Client: How does an antibody grip a surface where greasy side chains lie among glutamates and a lysine, charges that are costly to bury without partners? The target is a DUF3168 domain-containing protein from Pseudomonas.

Target sequence: MSRSLCLTREYLGVTTRIECAVLPLAGDQGLWTLICIAGMSARQPSAIKAQGPFHGPLVVEEILDEIAESLAGQGYGACNEPLIWRVHAQAELRRLNGDSGHSRVVHLSWPES

Starting Fv: VH: QVQLVQSGAEVKKPGASVKVSCKASGYTGRHYNINWVRQAPGQGLEWMGDIHMPLGITQYDKKFQGRVTMTRDTSISTAYMELSRLRSDDTAVYYCARKGLYIGIFDKKGVWGQGTTVTVSS VL: DIQMTQSPSFLSASVGDRVTITCRASQGIYIFLAWYQQKPEKAPKRLIYAASTLQSGVPSRFSGSGSGTEFTLTISSLQPEDFATYYCQQDKSNRLTFGQGTKLEIK

Modelled complex:
């Protein structure tokens, strides 16, 4: 993984957690995705979303920076804990690479930037 | 605050093309997509596709593939949707809608354009 | 492709009634579900996003619940201005897929 992020917010004794990872897609086409996972800390995720594909990791890292700024404005702070949802991120990545992401990754109507 | 302002109503003949514009104003964010959604008279909302404004990456719904082209001009923060080989069942109101690249729980604004009526009649 | 199915398609109710509209996704979408209200000749207005988060400025009589594949919109005490068409919408797949709509009419 080239970069990941863990953010937490405590409210009324409940800790919410967001983990994001910048990940390459299979196929060696220079395509990357951002996978974000949210939920209560130490629980199953309540939300998982992938964005992309994008050419190269740098634009994805810029998007991640914008997300981090927005979350800081909502009271989230950095967490130094190990990531707890790596298995969920890997499962979403496999789904993107295996079934629904195939045609979107190689779809000819996607413009070159 | 963000506003999306669309071009005016259009009347077209079957076989022609239409190009609808959507200008974003008041927006200060860096990454967002403009989505195009249409609504035929008395019908529901139908997603047509989107475009990533900074990179120009597009995604089209299968039913419009081959007839729709989405473009943008970043210098004036404007997205365009062009639909070709128009048919009478393309008569609809065409909306643009902003979606940030945040996960859905962080896009607090939910901004839509006012809609553009396109009428296709012989 | 993720399909969204709303029920009912039409609903007739009186001012003051409690109204519930349901939406089912063909596959799990976590909480990536929004509810829209549309009045004649107007653009859709988002009421709820992330399944249960109320849009700023939307009256508290509106509430949303659900996750995964089953979602509900509830209006606890119907008001005259609530007569409209309601749509659910998913964005788990990064495309905006809408339910077919529920038209709410005054009795």
């Amino acid at each position: 993984m080239s970069r990941s992020l863990c953010l937490t917010r405590e409210y009324l004794g409940v800790t919410t957690r967001i983990e994001c990872a910048v990940l390459p897609l299979a196929g060696d086409q220079g395509l990357w995705t951002l996978i974000c996972i949210a939920g209560m800390s130490a629980r199953q995720p309540s939300a998982i979303k992938a964005q992309g594909p994008f050419h190269g990791p740098l634009v994805v890292e810029e998007i991640l920076d914008e997300i981090a700024e927005s979350l800081a404005g909502q009271g989230y702070g950095a967490c130094n804990e190990p990531l707890i949802w790596r298995v969920h991120a890997q499962a979403e990545l496999r789904r993107l690479n295996g079934d629904s992401g195939h045609s979107r990754v190689v779809h000819l109507s996607w413009p070159e930037s | 605050q963000v506003q999306l302002v669309q071009s005016g109503a259009e009347v077209k003949k079957p076989g022609a093309s239409v190009k609808v514009s959507c200008k974003a104003s008041g927006y200060t964010g860096r990454h967002y997509n403009i989505n195009w959604v249409r609504q035929a008279p008395g019908q529901g909302l139908e997603w047509m596709g989107d475009i990533h404004m900074p990179l120009g990456i597009t995604q089209y719904d299968k039913k419009f593939q081959g007839r729709v082209t989405m473009t943008r001009d970043t210098s004036i923060s404007t997205a365009y949707m062009e639909l070709s080989r128009l048919r009478s069942d393309d008569t609809a109101v065409y909306y643009c809608a902003r979606k940030g690249l945040y996960i859905g729980i962080f896009d607090k604004k939910g901004v839509w354009g006012q809609g553009t009526t396109v009428t296709v009649s012989s | 492709d993720i399909q969204m199915t709303q029920s009912p398609s039409f609903l007739s109710a009186s001012v003051g009634d409690r109204v519930t509209i349901t939406c089912r996704a063909s596959q799990g979408i976590y909480i990536f579900l929004a509810w829209y209200q549309q009045k004649p000749e107007k653009a859709p207005k988002r009421l709820i996003y992330a399944a249960s988060t109320l849009q700023s400025g939307v009256p508290s009589r509106f509430s949303g619940s659900g996750s995964g594949t089953e979602f509900t919109l509830t209006i606890s005490s119907l008001q005259p201005e609530d007569f409209a068409t309601y749509y659910c919408q998913q964005d788990k797949s990064n495309r905006l897929t809408f339910g077919q709509g529920t038209k709410l009419e005054i009795k």

Consultant: It has to match both shape and charge. All structures and outcomes here are computed predictions, with no laboratory measurement behind them. Binder residues are marked HC or LC, for heavy or light chain, and numbered sequentially along each.

Client: The first round puts tyrosine in place of both HC Gly56 and HC Phe106. What happens?

Consultant: The glycine has no lasting contact, while the phenylalanine rests against the target's Ile18 and Leu71. Predicted affinity decreases sharply, and no reliable binding arrangement emerges. A hydroxyl may suit that greasy patch poorly, but either replacement could be responsible.

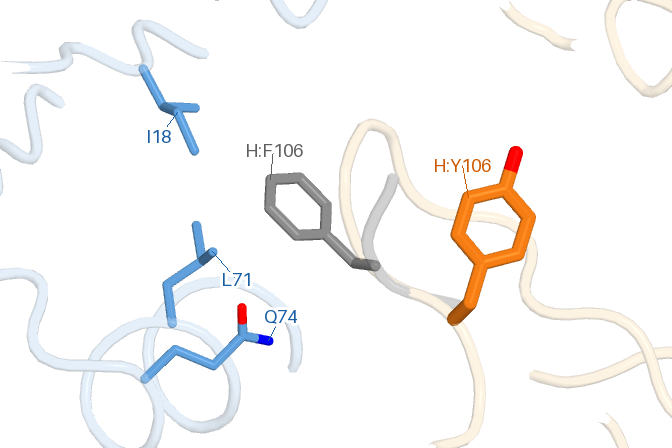
Tyrosine in place of HC Phe106 near target Ile18, Leu71 and Gln74, with the old side chain gray, the new orange and target residues blue. Each close-up shows one of several predicted models, with close polar atoms joined by dashes; only those that persist from model to model count as bonds in the text.

Client: What about arginine in place of LC Tyr30?

Consultant: That tyrosine lies along the target strand from Ser46 to Ile48. The variant is far less likely to bind, by the model, and its placement is uncertain. A flexible cation probably covers this strand less well than a flat ring.

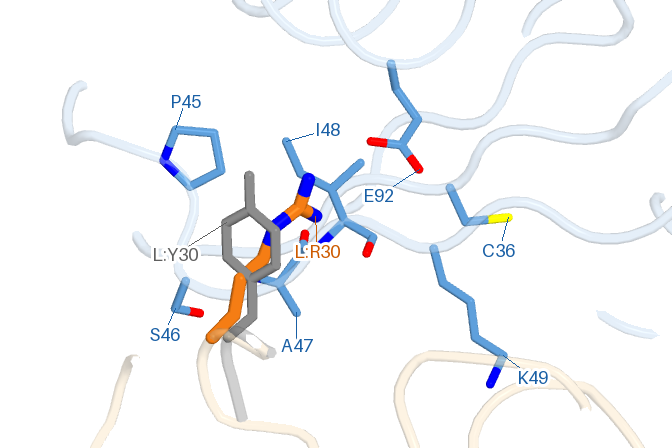
Arginine in place of LC Tyr30, overlaid on the earlier complex beside target Ser46, Ala47 and Ile48.

Client: And methionine in place of HC Phe106?

Consultant: Exchanging the ring that meets target Ile18 and Leu71 is predicted to be neutral, so the parent sequence, the best so far, stays unchanged. The binder shifts, and methionine touches only Leu71. A flexible hydrophobic chain apparently suffices.

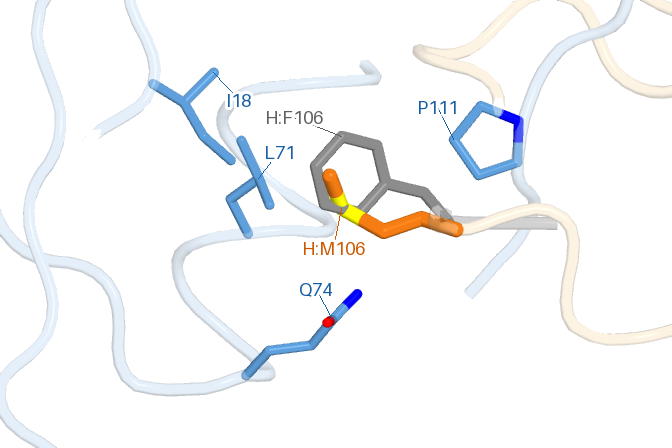
Methionine in place of HC Phe106, near target Ile18, Leu71 and Gln74.

Client: How does arginine fare in place of HC Tyr102?

Consultant: The tyrosine hydrogen-bonds to target Glu66 and leans on it and Ile67. The modelled interaction gets much weaker, leaving no trustworthy structure. Despite the nearby glutamate, a long charged group may fit badly beside Ile67.

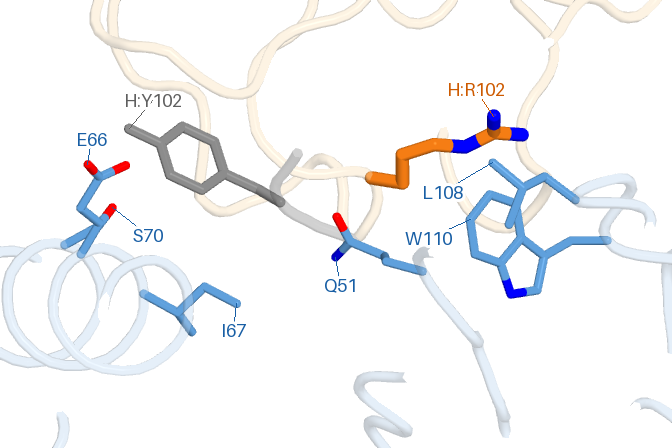
Arginine in place of HC Tyr102, near target Gln51, Glu66 and Ile67.

Client: What does leucine do in place of HC Ile103?

Consultant: The isoleucine contacts target Cys36. This replacement is predicted to be beneficial and enters the parent sequence. Leucine keeps that contact and also reaches target Lys49, perhaps because branching farther from the backbone fits it against the lysine's hydrocarbon stem.

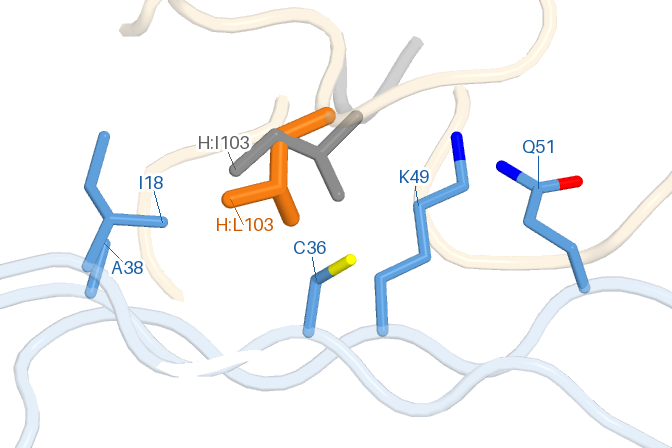
Leucine in place of HC Ile103, near target Cys36, Ala38 and Lys49.

Client: Suppose histidine goes in place of HC Arg30, and isoleucine in place of HC Gln59?

Consultant: The arginine forms a salt bridge with target Glu62 and a backbone hydrogen bond to Glu66; the glutamine has no regular partner. Predicted affinity decreases, and the binder cannot be placed confidently. Losing the charge pair is a plausible cause, though the two replacements are not separated.

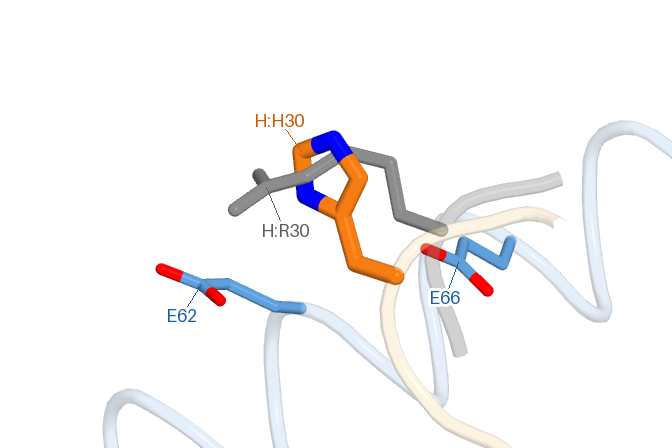
Histidine in place of HC Arg30, near target Glu62 and Glu66.

Client: And glutamine in place of HC Leu101?

Consultant: The leucine touches target Ile63, and its backbone hydrogen-bonds to Gln51. The replacement is predicted to be tolerated, without a gain, and is not kept. Both contacts persist, suggesting that the backbone matters more here than a purely greasy side chain.

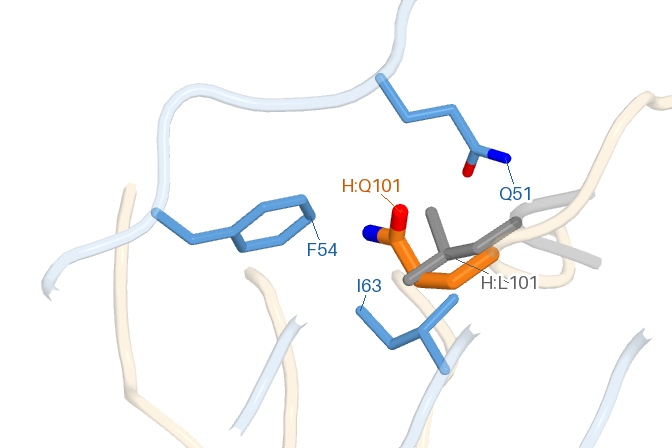
Glutamine in place of HC Leu101, near target Gln51, Phe54 and Ile63.

Client: What follows from aspartate in place of HC Gly56?

Consultant: The glycine makes no consistent contact. Predicted affinity holds level, and the parent sequence stands. Aspartate finds no partner either, which probably explains the indifference.

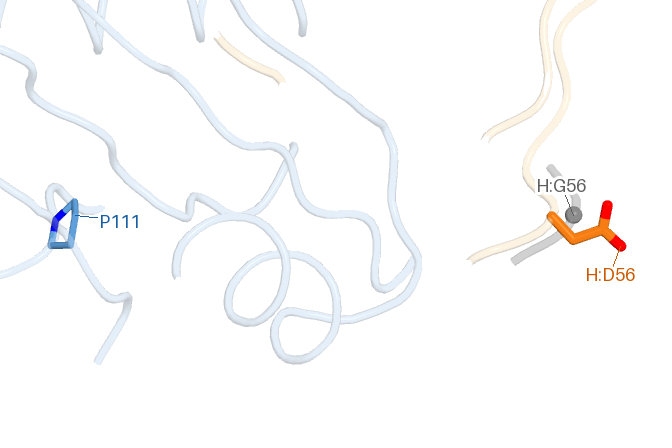
Aspartate in place of HC Gly56, with target Pro111.

Client: How about tryptophan in place of LC Phe32?

Consultant: The phenylalanine covers target Ala47, Ile48 and Lys49. This is predicted to be severely damaging, with no dependable complex. The larger double ring may crowd the strand.

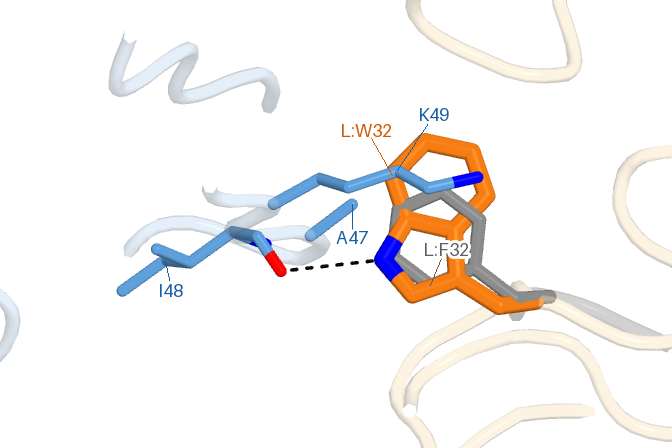
Tryptophan in place of LC Phe32, near target Ala47, Ile48 and Lys49.

Client: Tyrosine in place of HC His31?

Consultant: The histidine sits against Glu62, Ile63 and Glu66 on a target helix, with a backbone hydrogen bond to Glu66. By the model, binding becomes far less likely. The new contacts are uncertain, but a bigger ring may not fit there.

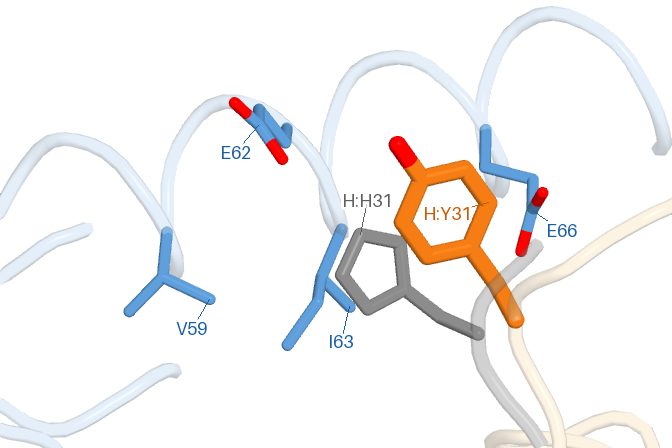
Tyrosine in place of HC His31, overlaid on the earlier complex beside target Glu62, Ile63 and Glu66.

Client: What if asparagine goes in place of LC Asp91?

Consultant: The aspartate makes a backbone hydrogen bond to target Lys49, plus a salt bridge in the starting design. Predicted affinity decreases steeply, and no clear docking remains. A neutral amide presumably cannot offset the lysine's charge, especially with HC Lys99 nearby.

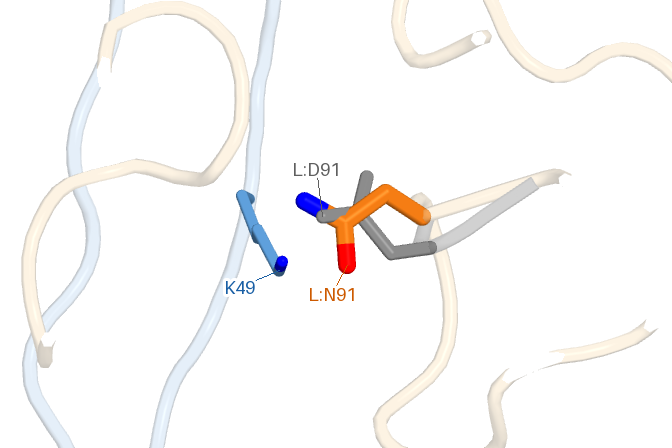
Asparagine in place of LC Asp91, overlaid on the earlier complex beside target Lys49.

Client: And tyrosine in place of HC Pro54?

Consultant: The proline has no stable contact with the target. The modelled interaction gets stronger, so tyrosine joins HC Leu103 in the parent sequence. It only grazes target Glu62, too little to explain the gain.

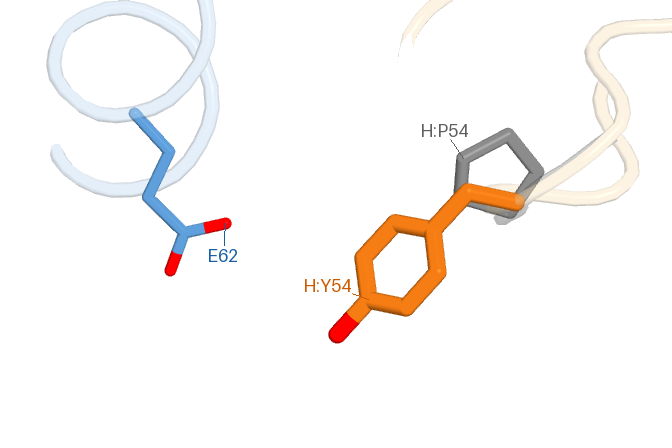
Tyrosine in place of HC Pro54, near target Glu62.

Client: What about leucine in place of both HC Gly29 and HC Phe106?

Consultant: The glycine brushes target Glu66, and the ring now nestles among Ile18, Leu71 and Tyr76. The pair is predicted to be highly deleterious, with no credible arrangement. Leucine might strain the loop at the glycine or fill the hydrophobic patch poorly; this round cannot say which.

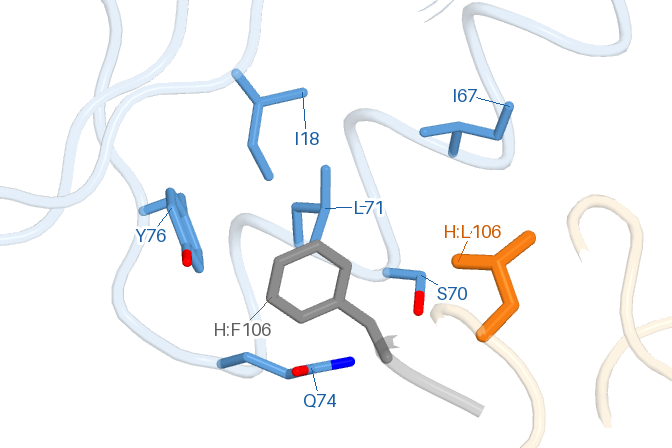
Leucine in place of HC Phe106, overlaid on the earlier complex beside target Ile18, Leu71 and Tyr76.

Client: And phenylalanine in place of HC His31?

Consultant: Here the histidine touches target Ile63 and Glu66, keeping its backbone bond. The modelled interaction gets far weaker. The binder shifts, setting the new ring against target Val59, Glu62 and Ile63. HC Tyr54 picks up Val59, but HC Arg30 loses its bond to Glu66, and HC Leu101 leaves Ile63. As with tyrosine, a larger ring seems to disturb the fit along the helix.

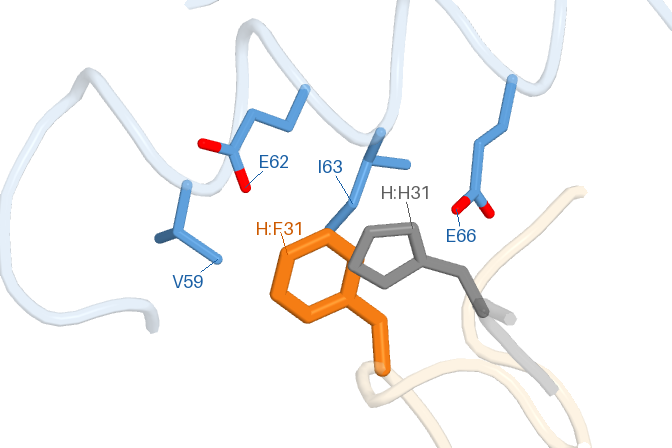
Phenylalanine in place of HC His31, near target Val59, Glu62, Ile63 and Glu66.

Client: What comes of alanine in place of HC Tyr102, with phenylalanine in place of LC Tyr30?

Consultant: HC Tyr102 now touches target Ile67 and bonds through its backbone to Gln51, while LC Tyr30 spans target Ser46 to Ile48. Predicted affinity decreases greatly. The binder docks differently: alanine skims target Gln51, Ile63 and Glu66, and phenylalanine moves to Thr16 and Ala38. Lost bulk, the lost LC hydroxyl or both could be responsible.

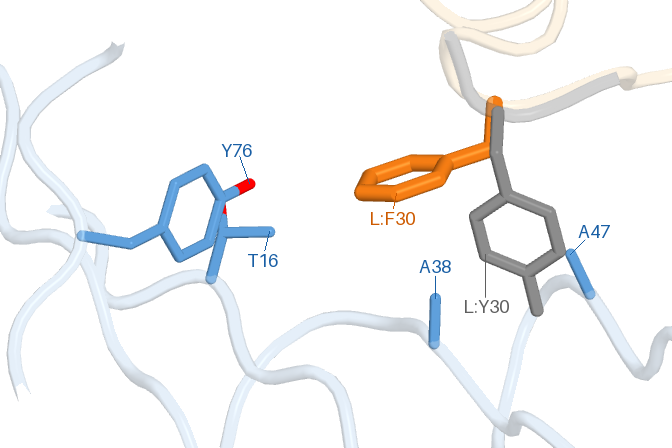
Phenylalanine in place of LC Tyr30, with the old binder overlaid on the new arrangement, near target Thr16 and Ala38.

Client: And asparagine in place of HC Tyr102, with leucine in place of LC Phe32?

Consultant: The tyrosine has those same contacts, and the phenylalanine covers target Ala47 to Lys49. Together the replacements are predicted to be advantageous, and both are kept. Asparagine preserves the Gln51 bond and Ile67 contact, while leucine touches only Ala47. Meanwhile HC Leu103 reaches target Ala38, and LC Ile31 settles against target Ser46 with a hydrogen bond between backbones. Smaller side chains may let the loops seat closer, though neither earns the credit alone.

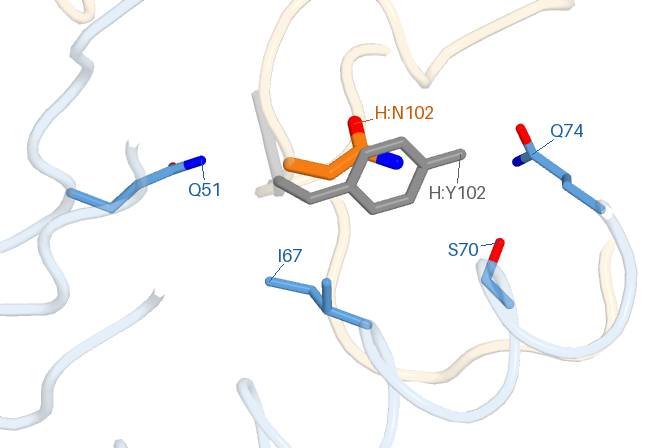
Asparagine in place of HC Tyr102, near target Gln51 and Ile67.

Client: Which design is best overall?

Consultant: The one carrying HC Tyr54, HC Asn102, HC Leu103 and LC Leu32. By the model, it is far more likely to bind than the start, and its interface is confidently predicted.

Its sequence: VH: QVQLVQSGAEVKKPGASVKVSCKASGYTGRHYNINWVRQAPGQGLEWMGDIHMYLGITQYDKKFQGRVTMTRDTSISTAYMELSRLRSDDTAVYYCARKGLNLGIFDKKGVWGQGTTVTVSS VL: DIQMTQSPSFLSASVGDRVTITCRASQGIYILLAWYQQKPEKAPKRLIYAASTLQSGVPSRFSGSGSGTEFTLTISSLQPEDFATYYCQQDKSNRLTFGQGTKLEIK

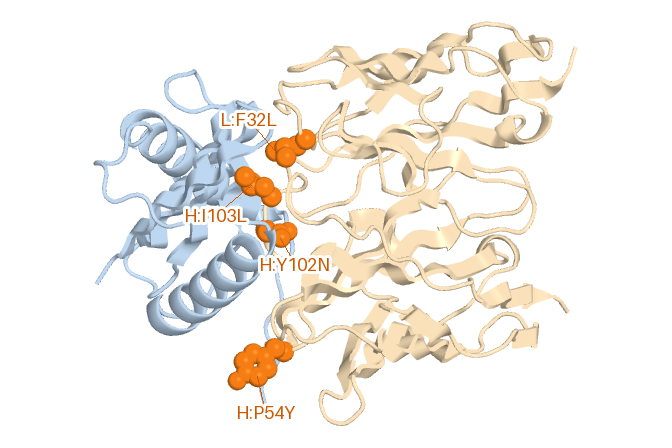
The final complex, with the target pale blue, the binder pale orange and side chains that differ from the start as orange spheres.

Client: So what does this target want from a binder?

Consultant: Along the target's strands, the predictions favor tyrosine at LC 30, leucine at HC 103 and a negative charge at LC 91 facing Lys49. Against the helix bearing Glu62 and Glu66, they favor histidine at HC 31 and probably arginine at HC 30. The patch around target Leu71 takes phenylalanine or methionine at HC 106, while the backbones of HC 101 and 102 hold target Gln51. Tyrosine at HC 54 helps for unclear reasons, and HC Asn102 with LC Leu32 helps as a pair. The predictions argue against larger rings at HC 31 or LC 32, arginine at LC 30 or HC 102, and neutralizing LC Asp91.